# Fitting an antibody Fv to a tick SH3 domain-binding glutamic acid-rich-like protein

This site posed a problem of mixed chemistry. A helix, a neighbouring strand and nearby loops put greasy side chains right beside acidic and basic ones, and a binder had to cover the former without stripping water from the latter and leaving them unpaired. The target was the SH3 domain-binding glutamic acid-rich-like protein from Parasitiformes, the group that includes ticks.

Target sequence: MVIKMYVSGISASKEVKKNQQRALMILESIKVPFESIDITEPGKEEDRDFMKEHCKKVDGVCTLPPHFFNEKEYCGDFEDFDQATEEDRLILFLKLDPSEYNLNGSHDRASAPKACTTTTA

Starting Fv: VH: QVHLQQSGAELMKPGASVKISCKATGYTITDYFMEWVKQRPGHGLEWLGEIVPLLGLAHYNEKFKGKATFTTDTSSNTAYMQLSSLTSEDSAVYYCSRGDYQYGMDYWGQGTSVTVSS VL: DIVMTQATPSIPVTPGESVSISCRSNKSLQYVPGDYRLYWFLQRPGQSPRLLIFRASNRASGVPDRFSGSGSGTAFTLRISRVEAADVGIYFCLQNAFLPYTFGAGTKLELK

Co-folded model of the target and the binder:
């Protein structure tokens, strides 16, 4: 399972850039496997079209980036992500198995699935 | 112009505590992680852990849990690490480093030498 | 903990030579497909570490193009073409795919 975060890199407003950085940091901190897809990069036209087809829309227009997918299944936009974070339900929002992940960064926090099986001397 | 300025060298007695500061300029600390790294001669580099200032979360290397405590002061854009119950094993150079999801530990402080005398 | 092994502790070098430094992990550092959480640092004498390569093969800003990273899975290489005197120091690899993050023991590059 790979979480896909669709972002706008070059042309994003100051607010969008801040929201994108916050979301990236949260995903990294909980060690959920994720890929950031910048829809403004050359060669990302198929990814951009996929996002636009499936993203949340208001009056026929996608809401602002970032947008979150579990593989190809839409999870929500930043407003949804932020609310899920505050309500301690981010793992469910991302459509991940709660038994494999822990929010809030304890020593029991799940890393990438099956990643933490090695011991050292 | 990202820069991390650490507090100066410390000469400490066993059993004392010390607090090392790491002041960031050129960026806002709530946008990144702050990583802490220990370096002793002959022991290489050891990751102590990290703090996520925006969330108030810290990940500690289990080896240093209870030894190191991370805090931040967002109003002064400064991260702190406190080392408690100092022993000679804590004599080292300690670095702070900015943590980024893409670049990793991309900017480092100059290091703070802690010497614990017997 | 993930063990990062830099098998060669020291490499004597003459300016102008090319050199390769290896780093191995005891588990794959693939975070997602195509993303290996392996980083290279240089620590010159008396200085803090400097990031050279991020995510196995990407050169950090301001790093000369004579530095390159390669590898995948559990085996990684830092290559330095046309070594300069300023390249002397200790090279460390780091993984951040698994907690706790762990460094290799380092490979010292020194003038013959």
């Amino acid at each position: 399972m790979v979480i896909k975060m669709y972002v706008s890199g070059i042309s994003a407003s100051k607010e969008v850039k801040k929201n994108q950085q916050r979301a990236l940091m949260i995903l990294e901190s909980i060690k959920v496997p994720f890929e950031s897809i910048d829809i403004t990069e050359p060669g990302k036209e198929e990814d951009r079209d996929f996002m636009k087809e499936h993203c949340k829309k208001v009056d026929g227009v996608c809401t602002l980036p970032p947008h979150f997918f579990n593989e190809k299944e839409y999870c929500g936009d930043f407003e949804d992500f932020d609310q899920a974070t505050e309500e301690d339900r981010l793992i469910l929002f991302l459509k991940l198995d709660p038994s494999e992940y822990n929010l809030n960064g304890s020593h029991d926090r799940a890393s990438a699935p099956k990643a933490c099986t090695t011991t050292t001397a | 112009q990202v820069h991390l300025q650490q507090s100066g060298a410390e000469l400490m007695k066993p059993g004392a505590s010390v607090k090392i500061s790491c002041k960031a300029t050129g960026y806002t600390i709530t946008d990144y992680f702050m990583e802490w790294v220990k370096q002793r001669p002959g022991h290489g580099l050891e990751w102590l852990g990290e703090i996520v200032p925006l969330l108030g979360l810290a990940h500690y290397n289990e080896k240093f849990k209870g030894k190191a405590t991370f805090t931040t002061d967002t109003s002064s854009n400064t991260a702190y690490m406190q080392l408690s119950s100092l022993t000679s094993e804590d004599s080292a150079v300690y670095y702070c480093s900015r943590g980024d999801y893409q670049y990793g530990m991309d900017y480092w402080g100059q290091g703070t030498s802690v010497t614990v005398s017997s | 903990d993930i063990v990062m092994t830099q098998a060669t502790p020291s490499i004597p070098v003459t300016p102008g030579e090319s050199v390769s430094i290896s780093c191995r992990s005891n588990k794959s550092l693939q975070y997602v497909p195509g993303d290996y959480r392996l980083y290279w640092f240089l620590q010159r004498p008396g200085q803090s570490p400097r990031l050279l390569i991020f995510r196995a093969s990407n050169r950090a800003s301001g790093v000369p193009d004579r530095f390159s990273g390669s590898g995948s899975g559990t085996a990684f290489t830092l290559r330095i073409s046309r070594v300069e005197a300023a390249d002397v120091g200790i090279y460390f690899c780091l993984q951040n795919a698994f907690l706790p993050y762990t460094f290799g023991a380092g490979t010292k590059l020194e003038l013959k």

Nothing was measured at the bench: all structures and binding effects here are computational predictions. HC and LC mark the binder's heavy and light chains, each numbered sequentially rather than by an antibody scheme, and residues without either label belong to the target. Each design was built on the best one so far, the incumbent, and compared with it.

## 1. HC Ala58 to Thr

The binder bearing HC Ala58 to Thr was predicted to engage the target about as tightly as the starting design. Neither residue made a steady target contact from this spot in CDR-H2. The pose moved, but the added hydroxyl found no lasting partner, and alanine stayed.

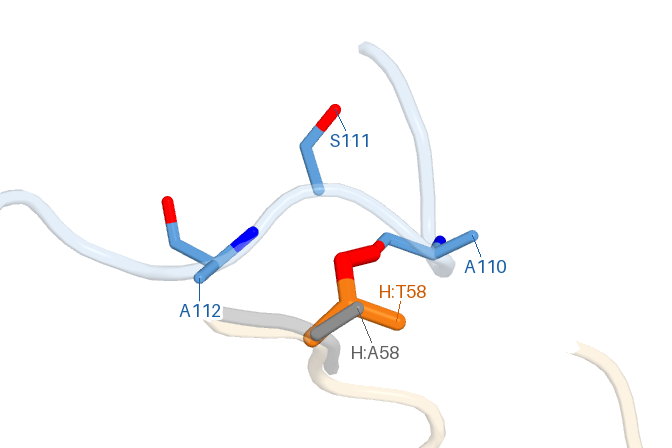
HC Ala58 to Thr near target Ala110, Ser111 and Ala112, with the old binder overlaid on the new pose (old side chain gray, new orange, target residues blue). In every panel, a dashed line is a polar contact in that particular model; the text counts only contacts that most of the models share.

## 2. LC Arg37 to Tyr

Changing LC Arg37 to Tyr severely compromised predicted affinity. This CDR-L1 arginine had formed a salt bridge with Glu28 on the target helix, and without it the binder could not be placed reliably. Tyrosine can donate a hydrogen bond but has no positive charge, so it was probably a poor partner for the carboxylate. Arginine was kept.

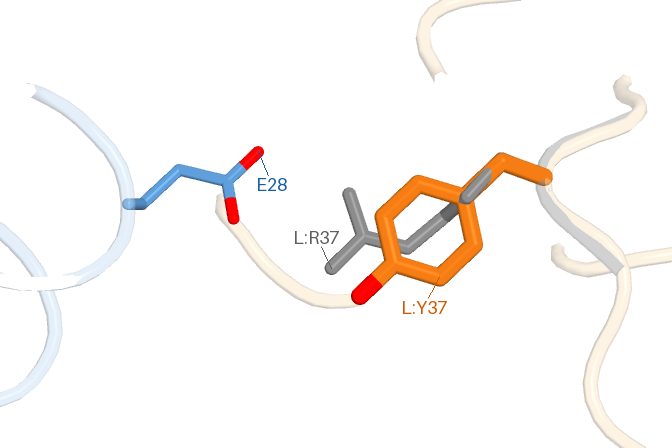
LC Arg37 to Tyr beside target Glu28, with the variant overlaid on the earlier pose.

## 3. HC Asp100 to Thr

Next came HC Asp100 to Thr, which greatly diminished modelled binding. The aspartate, in CDR-H3, had only grazed Gln21, yet the threonine design had no dependable pose. So faint a contact did not explain the loss, though the aspartate may have helped shape its own loop. The change was dropped.

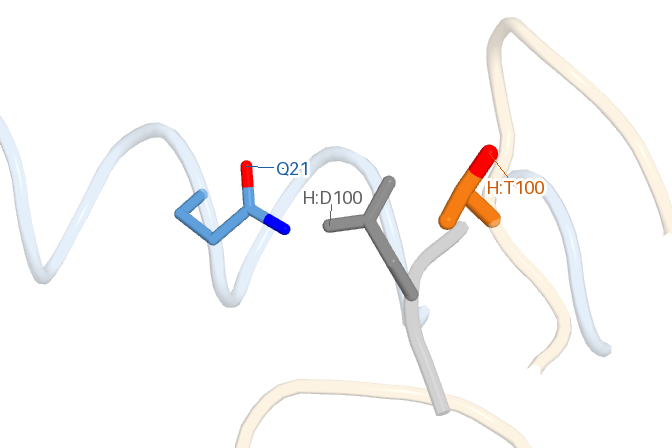
HC Asp100 to Thr near target Gln21.

## 4. LC Leu99 to Ile and LC Tyr101 to Asp

For LC Leu99 to Ile with LC Tyr101 to Asp, the computed verdict was strongly detrimental. Both original CDR-L3 residues had rested against Lys31, and the tyrosine had also hydrogen-bonded to it. The new design gave no trustworthy pose.

Aspartate looks like a natural partner for lysine, but it is short and cannot cover the lysine's hydrocarbon stem as a ring can. Isoleucine's branching near the backbone could also have disturbed the fit. The two effects could not be separated, and neither change was kept.

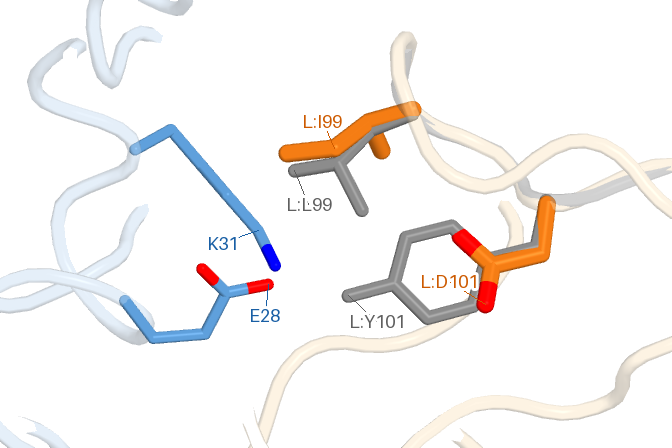
LC Leu99 to Ile and LC Tyr101 to Asp near target Glu28 and Lys31, overlaid on the earlier pose.

## 5. LC Leu99 to Tyr

The LC Leu99 to Tyr change seemed to help predicted binding. Tyrosine kept leucine's contact with Lys31 and added a hydrogen bond to the backbone of Ser29. As the pose adjusted, HC Leu55 gained contact with Arg22 and Met25, and LC Tyr31 with Lys31. In exchange, HC Phe33 left Ser29 and HC Glu50 lost its salt bridge to Lys31.

A broad ring against the lysine, together with fuller coverage of the helix, plausibly outweighed that ion pair. This design became the incumbent.

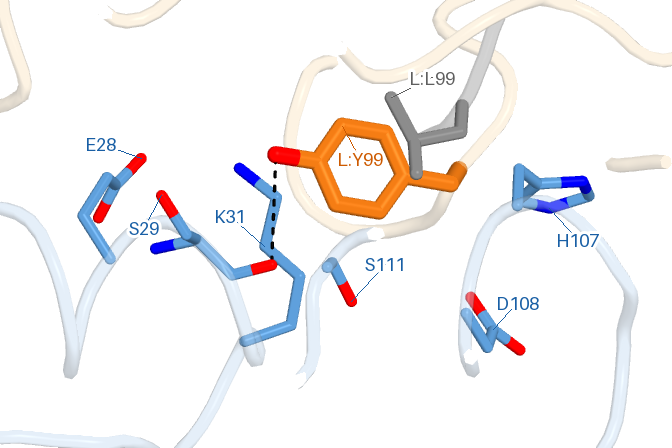
LC Leu99 to Tyr with target Glu28, Ser29 and Lys31 among the surrounding residues.

## 6. HC Leu55 to Met

With HC Leu55 to Met, the binder was expected to hold the target less tightly than the incumbent did. From CDR-H2, leucine had spanned Arg22, Met25 and Ile26, whereas methionine reached only Ile26. The pose shifted too, restoring HC Phe33's contact with Ser29 but separating LC Tyr31 from Lys31. The branched leucine apparently fitted this helix face better than a slender, flexible chain, and it was retained.

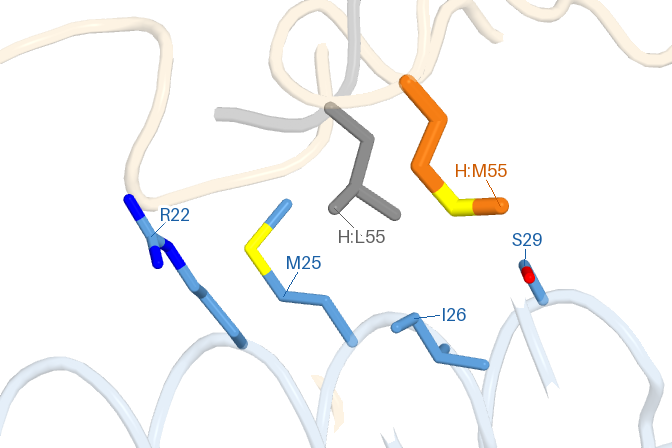
HC Leu55 to Met against target Arg22, Met25, Ile26 and Ser29.

## 7. HC Asp31 to Ser

Swapping HC Asp31 to Ser cut predicted affinity sharply. This CDR-H1 position hydrogen-bonded to Gln21 through its backbone both before and after, although the pose moved. The contacts therefore left the drop unexplained. Longer-range attraction to basic target residues was one possibility, and aspartate stayed.

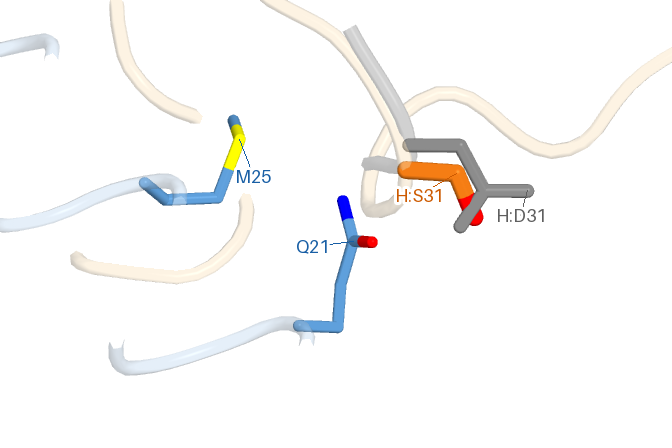
HC Asp31 to Ser near target Gln21 and Met25.

## 8. HC Gln102 to Val

Then HC Gln102 to Val was examined, and computed binding was essentially unaffected. Although this position lay in CDR-H3, neither side chain touched the target consistently, so valine presumably had no target surface to bury. The incumbent stood.

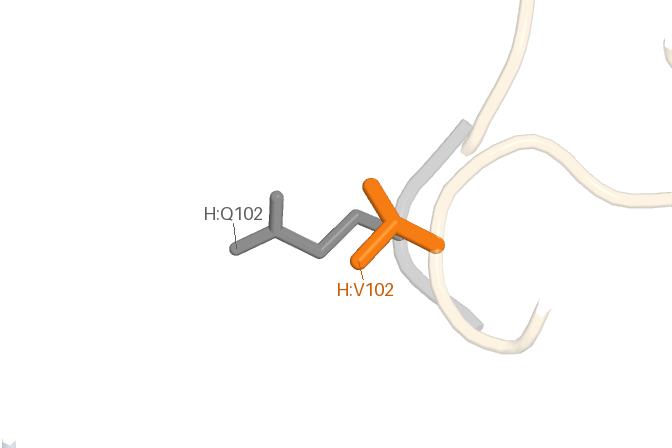
HC Gln102 to Val, with no target residue close enough to be drawn.

## 9. LC Val32 to Trp and LC Tyr101 to Glu

The pairing of LC Val32 to Trp and LC Tyr101 to Glu was predicted to be highly detrimental. The CDR-L1 valine had nestled against Val2, Pro33 and Phe34, while the tyrosine had covered and hydrogen-bonded to Lys31. No convincing pose emerged for the variant.

Tryptophan may have been too bulky for valine's niche, and an acid had again replaced the ring beside Lys31. Either could have been responsible, and both were discarded.

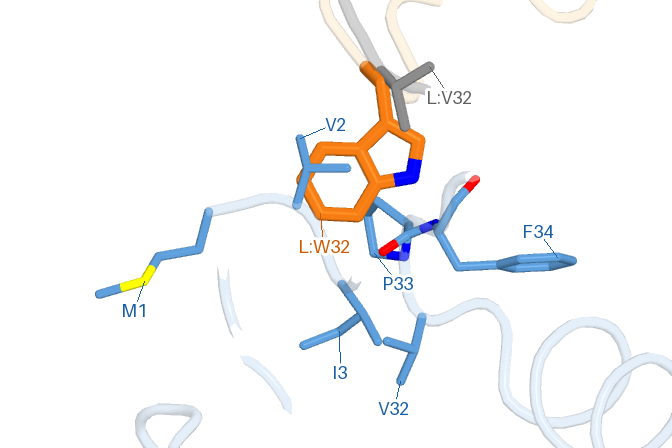
LC Val32 to Trp near target Val2, Pro33 and Phe34, overlaid on the earlier pose.

## 10. HC Leu54 to Tyr and HC Tyr101 to Arg

Together, HC Leu54 to Tyr and HC Tyr101 to Arg seemed to hurt modelled binding badly. The leucine had lain on Arg22 and Met25, and the CDR-H3 tyrosine on Leu24, Glu28 and Phe34. With both replaced, the complex had no reliable arrangement.

Arginine might have paired with Glu28, but it also brought charge to a largely nonpolar patch. The larger ring at HC position 54 could equally have crowded the helix. Neither was carried forward.

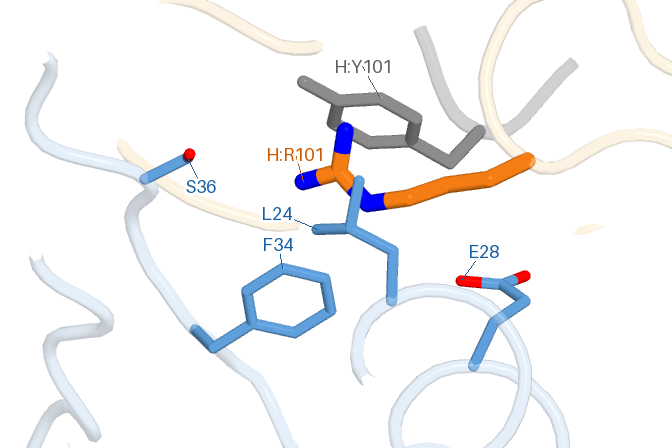
HC Tyr101 to Arg near target Leu24, Glu28, Phe34 and Ser36.

## 11. HC Val52 to Ile and LC Tyr31 to Phe

The binder carrying HC Val52 to Ile and LC Tyr31 to Phe was predicted to engage the target more tightly than the incumbent. In CDR-H2, isoleucine kept valine's contact with Met25 while offering a little more hydrocarbon. In CDR-L1, phenylalanine gave up tyrosine's hydrogen bond to the backbone of target Val32, but it still lay along Lys31, Val32 and Pro33 and now reached Phe34.

Better nonpolar packing was a reasonable explanation, although neither change was tested alone. Both passed into the new incumbent.

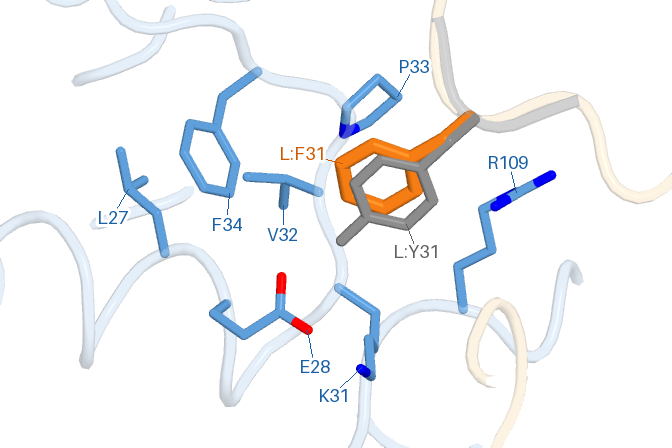
LC Tyr31 to Phe alongside target Lys31, Val32, Pro33 and Phe34.

## 12. HC Tyr101 to Ile

The HC Tyr101 to Ile change boosted predicted affinity. Isoleucine maintained the contacts with Leu24 and Glu28 and traded Phe34 for Met25. A compact aliphatic side chain probably sat better between the helix's leucine and methionine, while Phe34 still had LC Phe31 and LC Val32 for cover. This design took over as the incumbent.

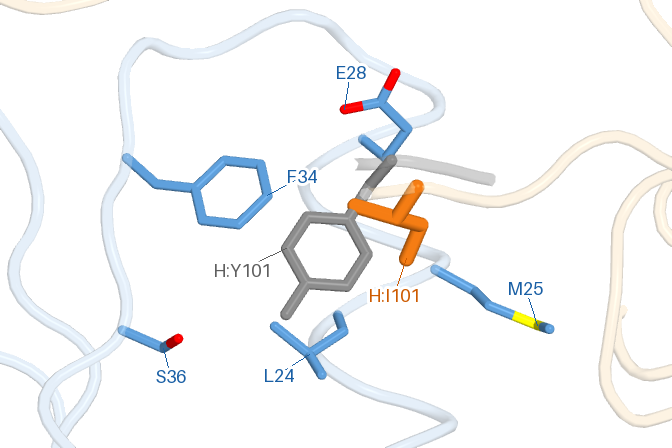
HC Tyr101 to Ile near target Leu24, Met25, Glu28 and Phe34.

## 13. LC Arg37 to Glu

Here LC Arg37 to Glu was examined, and expected binding fell steeply. The arginine had paired with Glu28 but also sat near the like-charged Lys31, which on paper made charge reversal attractive. However, the glutamate design could not be docked with confidence.

Any relief near Lys31 was probably outweighed by exchanging a salt bridge for repulsion from Glu28. As with tyrosine earlier, removing the positive charge looked costly, and arginine remained.

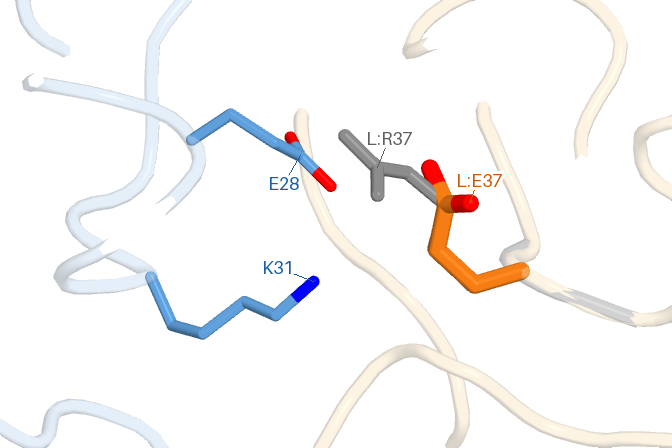
LC Arg37 to Glu near target Glu28 and Lys31, overlaid on the earlier pose.

## 14. LC Arg37 to Glu and LC Tyr99 to Trp

Combining LC Arg37 to Glu with LC Tyr99 to Trp earned a strongly detrimental prediction. The changes removed the salt bridge to Glu28 and enlarged the ring that had rested on Lys31, and no credible pose resulted. Since the charge reversal had done similar damage alone, this showed only that tryptophan did not rescue it. Both were set aside.

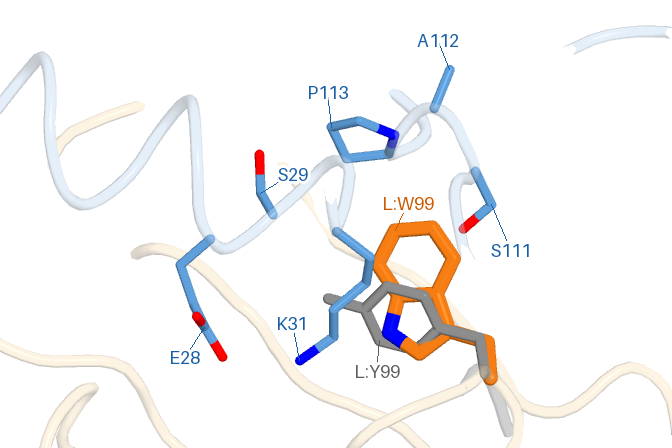
LC Tyr99 to Trp near target Ser29, Lys31 and Pro113, overlaid on the earlier pose.

## 15. LC Tyr99 to Gln

The LC Tyr99 to Gln change seemed to hurt predicted binding. In the incumbent, tyrosine rested on Lys31 and no longer showed its earlier hydrogen bond to Ser29. Glutamine lost the Lys31 contact but hydrogen-bonded to the Ser29 backbone, made a backbone-to-backbone hydrogen bond with Arg109 and touched Ala110. HC His59 also gained a hydrogen bond to the Ser111 backbone.

These polar contacts had to compete with water, and they apparently did not repay uncovering the lysine. Tyrosine was kept.

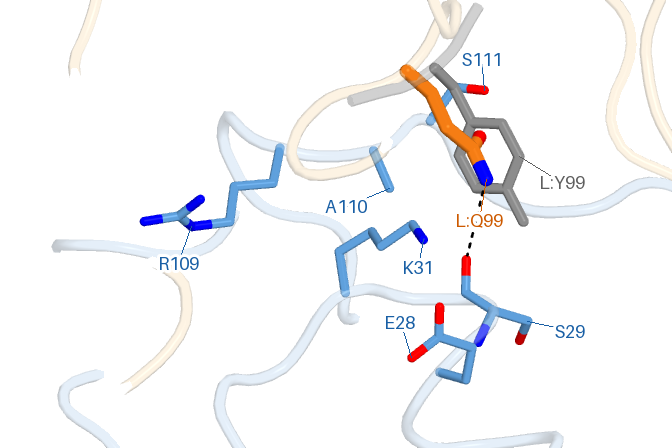
LC Tyr99 to Gln near target Ser29, Lys31, Arg109 and Ala110.

## The best design and what the target wanted

The best design was number 12, which carried HC Val52 to Ile, HC Tyr101 to Ile, LC Tyr31 to Phe and LC Leu99 to Tyr. It had a confidently modelled interface and was predicted to bind far better than the start.

Final Fv: VH: QVHLQQSGAELMKPGASVKISCKATGYTITDYFMEWVKQRPGHGLEWLGEIIPLLGLAHYNEKFKGKATFTTDTSSNTAYMQLSSLTSEDSAVYYCSRGDIQYGMDYWGQGTSVTVSS VL: DIVMTQATPSIPVTPGESVSISCRSNKSLQFVPGDYRLYWFLQRPGQSPRLLIFRASNRASGVPDRFSGSGSGTAFTLRISRVEAADVGIYFCLQNAFYPYTFGAGTKLELK

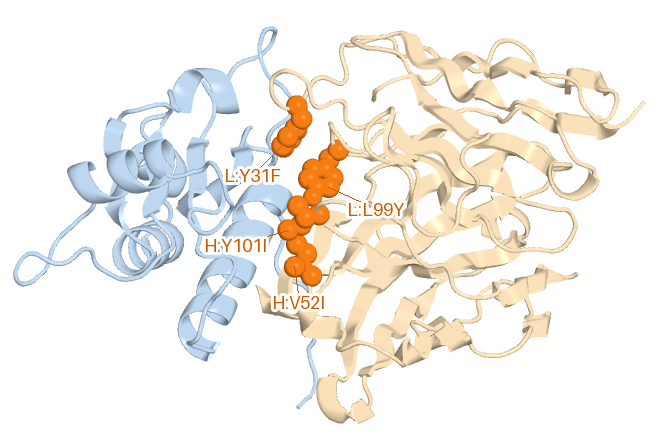
The whole final complex, with the target pale blue, the binder pale orange and side chains that differ from the start shown as orange spheres.

The predictions favored aliphatic side chains on the helix face from Arg22 to Ile26. HC Ile52, Leu54, Leu55 and Ile101 all converged on Met25, alongside HC Phe33. Single changes supported leucine over methionine at HC 55 and isoleucine over tyrosine at HC 101. Nonpolar LC Phe31 and LC Val32 covered Pro33 and Phe34. The binder also met the target's tail between Arg109 and Cys116, but the value of those contacts was never isolated.

The two central charges called for different partners. Glu28 was best served by a positive charge, LC Arg37, whereas Lys31 appeared to prefer aromatic company from LC Phe31, Tyr99 and Tyr101.

The predictions argued against removing LC Arg37, giving up packing on Lys31 for extra hydrogen bonds, or replacing HC Asp31 and HC Asp100 because their contacts looked minor. Acids at LC 101, arginine at HC 101 and bulkier rings at HC 54 and LC 32 also deserved caution, although each was tested only as part of a pair.